The target is a Lacal_2735 family protein from Flavobacteriaceae.

Target sequence: MNNSQKLLQKKDKLKQKYIQLIEDAYNFRQTDQALSDLKEFEATLILNEINKLMFVVRDTTFALNV

Starting antibody Fv, numbered sequentially along each chain: VH: QVQLQESGPGLVKPSETLSLTCTVSGGSLSPNFPIRGWIRQPPGKGLEWIGSIDGLGRTNYNPSLKSRVTISVDTSKNQFSLKMNSMTAADTAVYYCARLHFVFVEDRDVLGGLVVSYWGQGTLVTVSS VL: QSALTQPPSVSGAPGQRVAISCTGSSANIGAGNGVHWYQQLPRTAPKLLIYGGKKRESGVPDRFSGSQSGTSASLVITGLQPEDEADYFCQSSDLRFGTLVFGTGTKVTVL

Here is the predicted structure of the unmutated complex.
């Protein structure tokens, strides 16, 4: 696996984790607001890592608008 | 059970700075906080996005307001704030604080995005001599 | 920067169907970014109805439905009731900057 393929694989794993975190955050918004806030914050951290990776790879797909 | 409450002056003189605070009750975590934002609505008119701040302290502002706006957080008080410089009569509006969420839609044609999931009650700010 | 375009008003009799359009651009709706809809009753804060083009928020009756395609979205109210008389706003995001853009608003009148 070359460096470009390793970076794309890492991006895909981070994207999957991001999606799960934002779904959890939204699902808990009414029943456990503290957990919802924590999941949203963790999602923000993951999105930051995805954005760093997109800059390095110069990925032209903008799957996440934030 | 989360509640957002705006506070600040209802009257501001032209050219002066508006300062509003939103107090969060019922679940905010310091220092881990969700995306918070400000939206305004001139009387009888539509909604205008002002800006937001995320859990890393990063701000995103409406480009048309960016030069006049600062959003900040005080996690020790469970508060976030809006400052808007150089107020004019055109800035008279109801100001809302807001909680934002990212949402994902399982449809391949739609990605979701950032939604306002909870709004404060709003506070009228009048700019008058 | 540019607001999403909505008709200024629509009206219908109780029990009828009304539809509200929301037109954006390739930078927002046309990029596949979700369209969200808010109801604002007189002298109240807006309330989320529909998110992601078609998903109903908890507690929203199934007579409210949404769709989006291309650069446009639609909110449909069937079985129109007097309590549906309100202002309705669509909202999307700008892909590149994470900013929100609202529609111009539509007043629904129940005759």
């Amino acid at each position: 696996m070359n460096n470009s393929q390793k970076l794309l694989q890492k991006k895909d794993k981070l994207k999957q984790k991001y999606i799960q975190l934002i779904e959890d955050a939204y699902n808990f918004r009414q029943t456990d607001q503290a957990l919802s806030d924590l999941k949203e914050f963790e999602a923000t951290l993951i999105l930051n890592e995805i954005n760093k990776l997109m800059f390095v790879v110069r990925d032209t797909t903008f799957a996440l608008n934030v | 059970q989360v509640q957002l409450q705006e506070s600040g002056p209802g009257l501001v003189k032209p050219s002066e700075t508006l300062s509003l605070t939103c107090t969060v009750s019922g679940g905010s975590l310091s220092p881990n906080f969700p995306i918070r934002g400000w939206i305004r609505q001139p009387p009888g008119k539509g909604l205008e996005w002002i800006g937001s701040i995320d859990g890393l302290g990063r701000t995103n502002y409406n480009p048309s307001l960016k030069s006049r706006v600062t959003i900040s957080v005080d996690t020790s008080k469970n508060q976030f704030s809006l400052k808007m410089n150089s107020m004019t009569a055109a800035d008279t509006a109801v100001y809302y604080c807001a909680r934002l969420h990212f949402v994902f839609v399982e449809d391949r044609d739609v990605l979701g995005g950032l939604v306002v999931s909870y709004w404060g009650q709003g506070t009228l700010v009048t700019v008058s001599s | 920067q540019s607001a999403l375009t909505q008709p200024p008003s629509v009206s219908g009799a109780p029990g009828q169907r009304v539809a509200i359009s929301c037109t954006g651009s390739s930078a927002n709706i046309g990029a596949g970014n979700g369209v969200h809809w808010y109801q604002q009753l007189p002298r109240t804060a807006p309330k989320l109805l529909i998110y992601g083009g078609k998903k109903r928020e908890s507690g929203v009756p199934d007579r409210f439905s949404g769709s989006q395609s291309g650069t446009s979205a639609s909110l449909v109210i069937t079985g129109l009731q007097p309590e549906d008389e309100a202002d309705y706003f669509c909202q999307s995001s700008d892909l590149r900057f994470g900013t929100l853009v609202f529609g111009t608003g539509t007043k629904v009148t129940v005759l």

Structures and effects on binding are all computed, and none is measured.

## Variant 1

VH G55 in CDR-H2 grazes target F41 and T44, while VL E57 in CDR-L2 hydrogen-bonds to target Y26 and forms a salt bridge with R29. What do VH G55L and VL E57D do together?

Prediction: The modelled interaction gets weaker, with no reliable placement of the antibody. Leucine may crowd the site, or the shorter aspartate may fall short of its partners. The starting design remains the incumbent, the best so far.

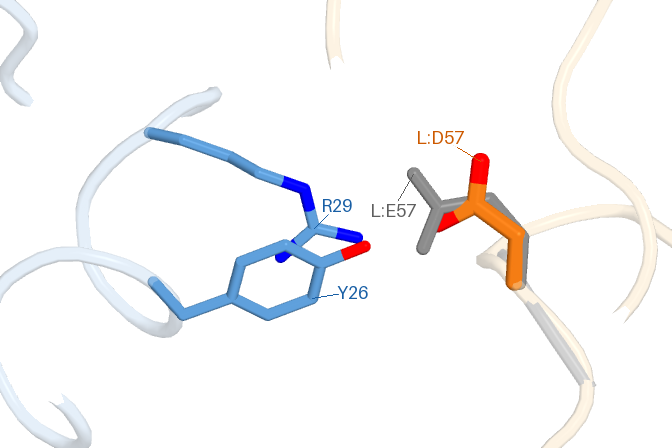
VL E57D beside target Y26 and R29, laid onto the earlier pose, with the old side chain gray, the new one orange and the target blue. Each close-up shows one of several predicted models, with close polar atoms joined by dashes; the description keeps to bonds found in a majority of the models.

## Variant 2

In CDR-H3, VH F102 rests against target I22 and V66, and VH G113 makes no lasting contact. How does F102N with G113P fare?

Prediction: The pair is predicted to stabilize the complex and becomes the incumbent. VH N102 keeps I22 and hydrogen-bonds to target Y18 and E40. VH L111 gains target Y18 and F62, and VH Y118 gains R29. The amide probably suits these polar partners, though proline, still without contacts, may help by stiffening the loop.

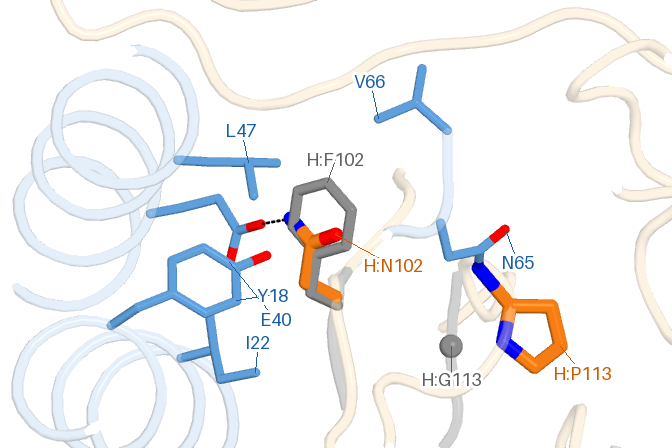
VH F102N and G113P, with target Y18, I22, E40 and V66.

## Variant 3

VH N32 in CDR-H1 lies against target F41. What follows from N32Y?

Prediction: The mutation is computed to be favorable and is kept. Tyrosine contacts both L38 and F41, its ring probably covering this hydrophobic patch better. VH S30 gains target D37 and VH H101 gains R29, although VH N102 loses its backbone bond to E40.

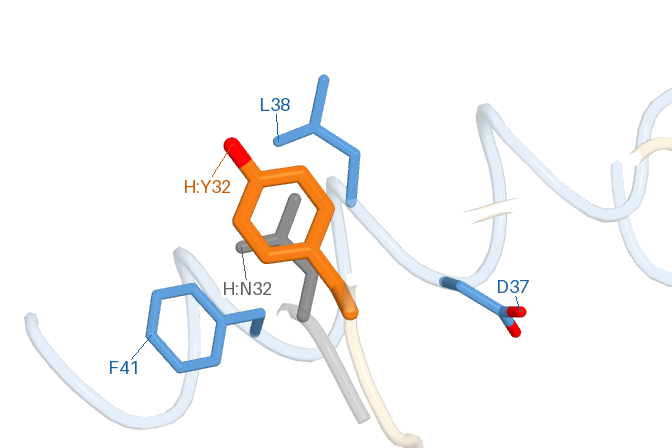
VH N32Y, with target D37, L38 and F41.

## Variant 4

VH V103 in CDR-H3 leans on target Y26. How does V103P compare?

Prediction: This variant is less likely to bind, by the model, and is dropped. Proline retains Y26, but VH F104 trades target I19 for E23 and VH L111 loses L64, while VL S93 gains V66. A constrained backbone may pull the loop away from hydrophobic partners.

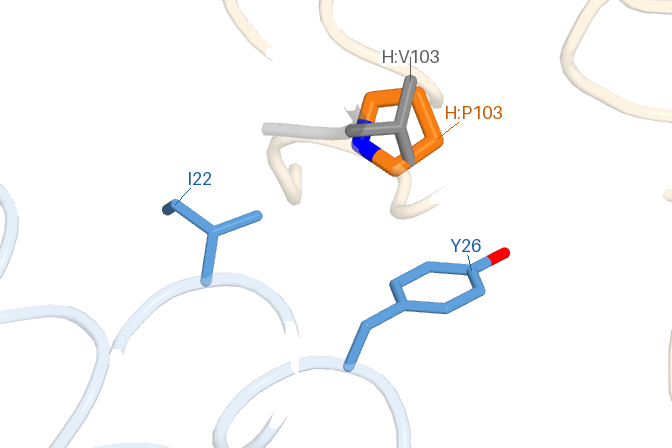
VH V103P, with target I22 and Y26.

## Variant 5

VH L111 in CDR-H3 contacts target Y18, F62 and L64, and its backbone hydrogen-bonds to N65. VL N33 in CDR-L1 also bonds to N65. What happens with VH L111I and VL N33S?

Prediction: Together they are predicted to destabilize the complex, so the incumbent stays. Isoleucine contacts Y18, I19 and L64, and serine has no steady partner. Losing F62 and both bonds to N65 may be the cost, but neither mutation can be blamed alone.

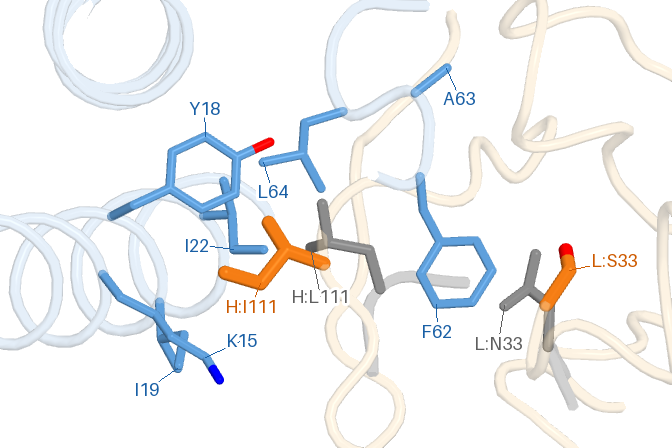
VH L111I and VL N33S, with target Y18, I19, F62 and L64.

## Variant 6

VH L29 in CDR-H1 only brushes target A34, as VH G55 does F41. What is the effect of L29M with G55Y?

Prediction: The modelled interaction gets much weaker, the pose is uncertain, and both are discarded. As in variant 1, a bulky residue replaces glycine 55, hinting that the loop needs its small size or flexibility.

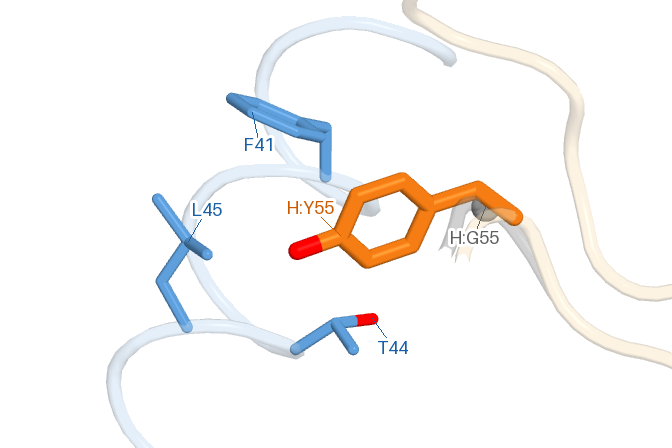
VH G55Y, with target F41, T44 and L45.

## Variant 7

VH H101 in CDR-H3 sits against target A25, Y26 and R29, and VL T99 in CDR-L3 skims V66. How do VH H101K and VL T99P fare?

Prediction: They are computed to be strongly unfavorable and are dropped. Without a dependable pose, contacts cannot explain this. Lysine may replace a flat side chain poorly, or proline may distort CDR-L3.

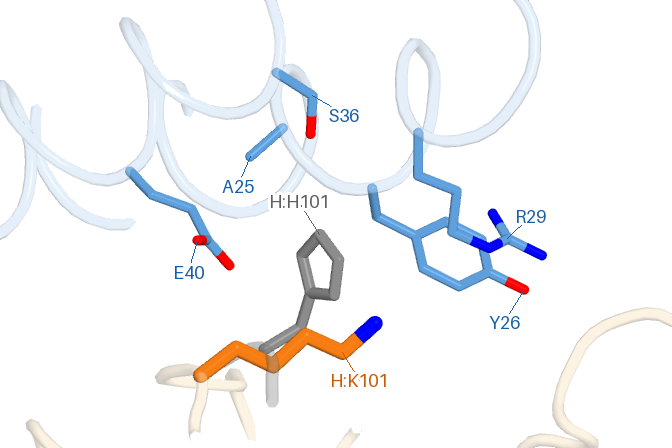
VH H101K, with target A25, Y26 and R29.

## Variant 8

VH Y32 covers target L38 and F41, and VL N33 bonds to N65. What comes of VH Y32L with VL N33L?

Prediction: Binding is less likely, by the model, and the incumbent stands. VH L32 still reaches both partners, but VL L33 loses N65, VH S30 loses D37 and VH L111 loses L64. Hydrophobicity alone may not replace tyrosine's broad ring, though the VL mutation could also contribute.

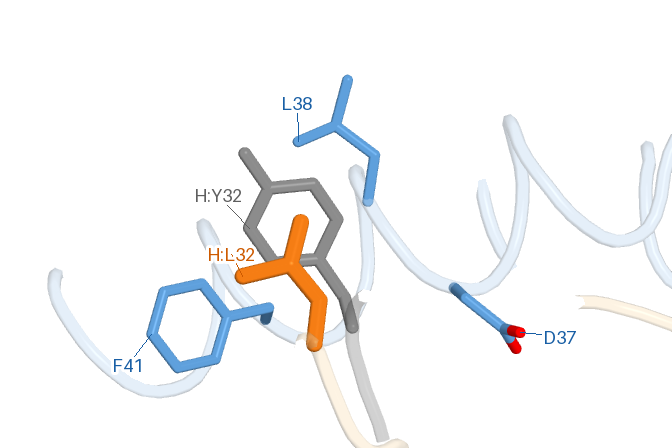
VH Y32L, with target D37, L38 and F41.

## Variant 9

VH L56 in CDR-H2 nestles against target F41, T44 and L45, and framework VL Y51 against Y26. What do VH L56S and VL Y51F do?

Prediction: The pair is predicted to destabilize the complex greatly and is not kept. Phenylalanine preserves the Y26 contact, whereas serine gives up all three partners and just grazes N48. Lost hydrophobic packing at VH 56 is the likelier cause.

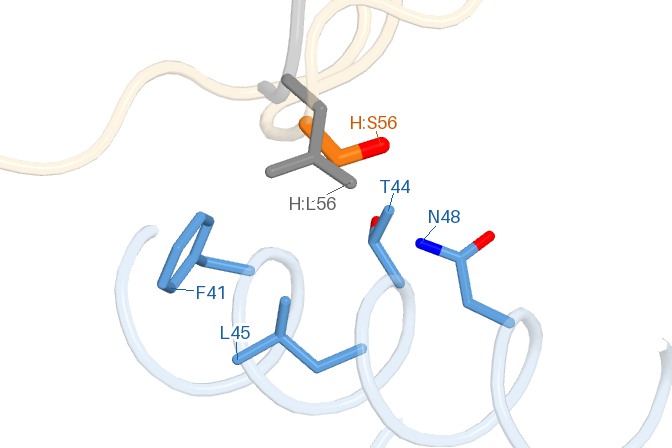
VH L56S, with target F41, T44, L45 and N48.

## Variant 10

VH R58 in CDR-H2 hydrogen-bonds to target N48, and VH Y32 contacts L38 and F41. How does Y32S with R58N compare?

Prediction: The modelled interaction gets weaker, leaving the incumbent in place. Serine touches only F41, and asparagine has no lasting contact. The VH S30 and H101 contacts that arrived with tyrosine vanish, suggesting that its ring helps seat neighboring residues.

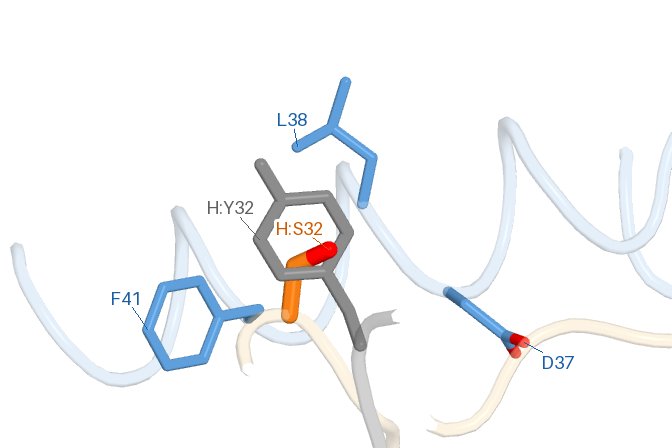
VH Y32S, with target D37, L38 and F41.

## Variant 11

VH G55 lightly touches target F41, and VH L56 contacts F41, T44 and L45. What follows from G55E with L56I?

Prediction: This variant is far less likely to bind, by the model, and is set aside with its pose unresolved. Replacing glycine may again strain the loop, although glutamate's charge or isoleucine's branching could also matter.

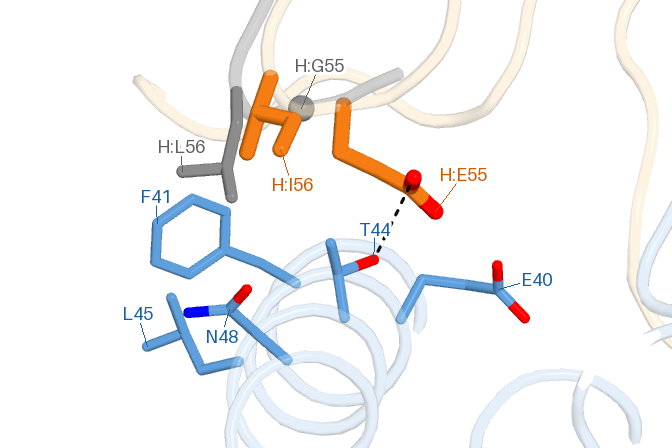
VH G55E and L56I, with target E40, F41, T44 and L45.

## Variant 12

VH R58 hydrogen-bonds to target N48. What does R58D do alone?

Prediction: The mutation is computed to be unfavorable and is dropped. Aspartate finds no steady partner, and VH L114 loses target V66. Shorter reach may matter, as may a negative charge facing a helix that carries D37 and E40.

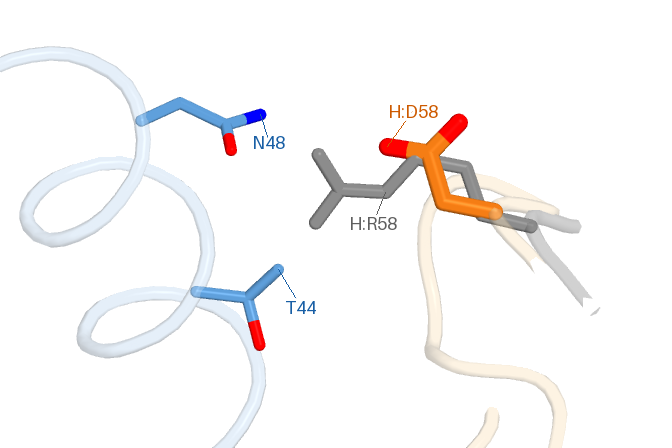
VH R58D, with target T44 and N48.

## Variant 13

VH Y32 lies on target L38 and F41, and VH R58 bonds to N48. How does Y32M with R58N fare?

Prediction: The pair is predicted to destabilize the complex, so the incumbent stays. Methionine keeps both partners and asparagine merely brushes N48. VL L95 gains target L64, but VH S30, H101 and L111 lose D37, R29 and L64, respectively. A flexible chain may support the interface less well than a ring.

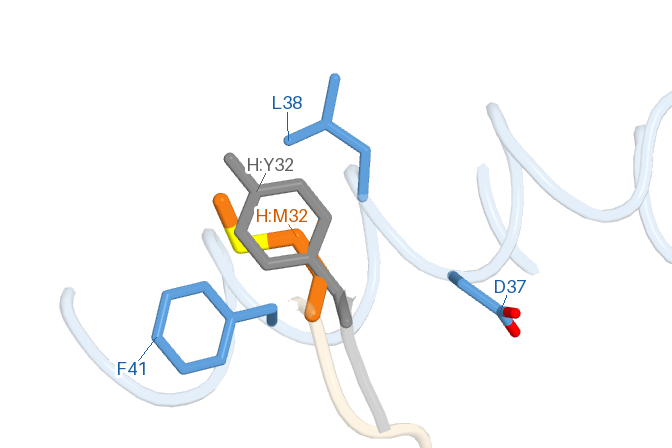
VH Y32M, with target D37, L38 and F41.

## Variant 14

VL N33 hydrogen-bonds to target N65, which VL L95 in CDR-L3 grazes. What is the effect of N33A with L95V?

Prediction: The modelled interaction is essentially unchanged, and the incumbent remains. Both new residues only skim N65, and VH V103 loses Y26. The N65 bond appears dispensable, which points toward the VH mutations in variants 5 and 8.

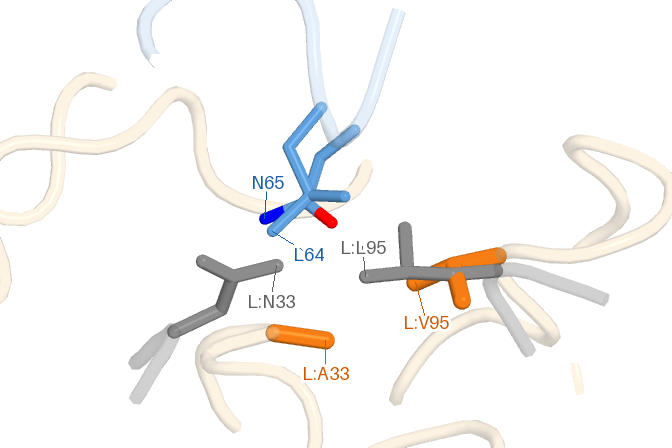
VL N33A and L95V, with target L64 and N65.

## Variant 15

VH H101 contacts target A25, Y26 and R29. VH L111 contacts Y18, F62 and L64, with a backbone bond to N65. What happens with H101R and L111I?

Prediction: The modelled interaction gets much stronger, making this the incumbent. The pose shifts: arginine lies against Y26, and isoleucine meets target K15, Y18, L47 and I50. VH N102 adds packing with Y18 and regains its backbone bond to E40. VH D54 takes over T44 from VH L56, while VH V103 loses Y26 and VH L114 loses V66.

Arginine's flat tip may suit the aromatic ring, and isoleucine may fit better among helical residues than near the target's tail. Since L111I was also in the weaker variant 5, the gain may depend on the pairing.

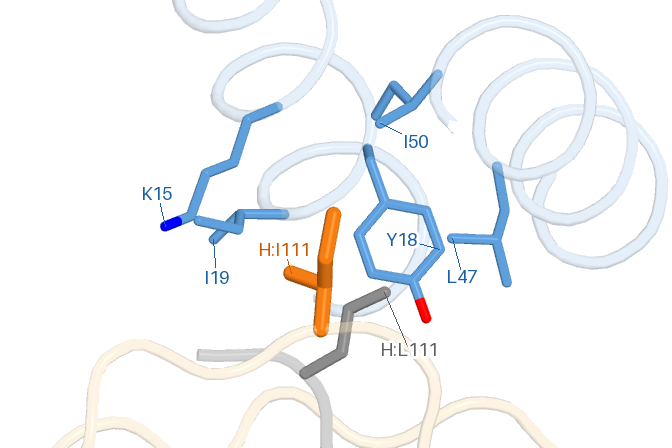
VH L111I, with target K15, Y18, L47 and I50 and the old binder laid onto the new pose.

## Variant 16

VH R58 bonds to target N48, and VH F104 in CDR-H3 rests on I19. What do R58N and F104Y do?

Prediction: The pair is computed to be about neutral and is not adopted. Tyrosine keeps I19, and asparagine only grazes N48. Unless the effects cancel, the N48 bond matters little here, which also casts suspicion on position 32 in variants 10 and 13.

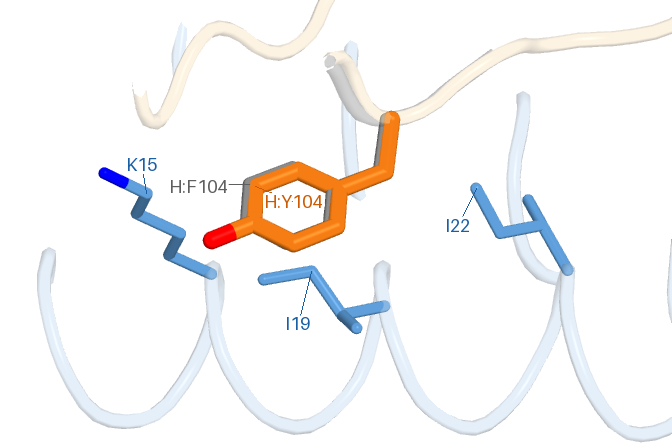
VH F104Y, with target K15, I19 and I22.

## What the predictions favor

The best design is variant 15, carrying VH N32Y, H101R, F102N, L111I and G113P. It is predicted to bind far better than the start, with moderate confidence in the interface.

Final sequence: VH: QVQLQESGPGLVKPSETLSLTCTVSGGSLSPYFPIRGWIRQPPGKGLEWIGSIDGLGRTNYNPSLKSRVTISVDTSKNQFSLKMNSMTAADTAVYYCARLRNVFVEDRDVIGPLVVSYWGQGTLVTVSS VL: QSALTQPPSVSGAPGQRVAISCTGSSANIGAGNGVHWYQQLPRTAPKLLIYGGKKRESGVPDRFSGSQSGTSASLVITGLQPEDEADYFCQSSDLRFGTLVFGTGTKVTVL

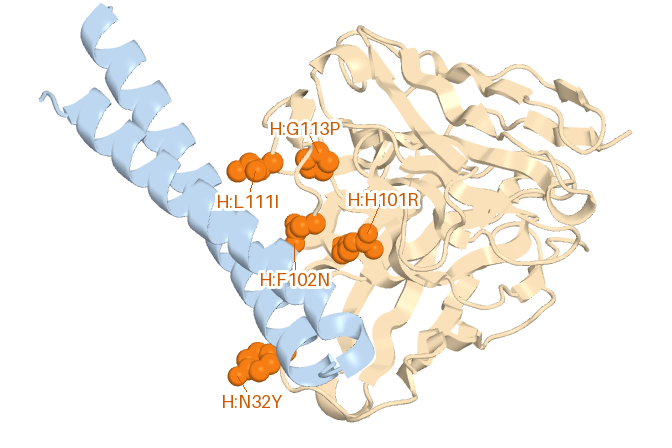
The final complex, with the target pale blue, the binder pale orange and mutated side chains as orange spheres.

The predictions favor hydrophobic coverage of the target's helices: tyrosine at VH 32 over L38 and F41, leucine at VH 56 against L45, an aromatic at VH 104 on I19, and isoleucine at VH 111 near Y18, L47 and I50, paired with arginine at VH 101 on Y26. Asparagine at VH 102, introduced alongside proline at 113, supplies hydrogen bonds to target Y18 and E40. Complementary charges complete the modelled interface, with VH R99 meeting target D37, VH D109 meeting K15 and VL E57 meeting R29.

The predictions disfavor proline at VH 103 and aspartate at VH 58. Less certainly, because these mutations came in pairs, they argue against replacing VH G55, shrinking VH L56 or giving up the ring at VH 32.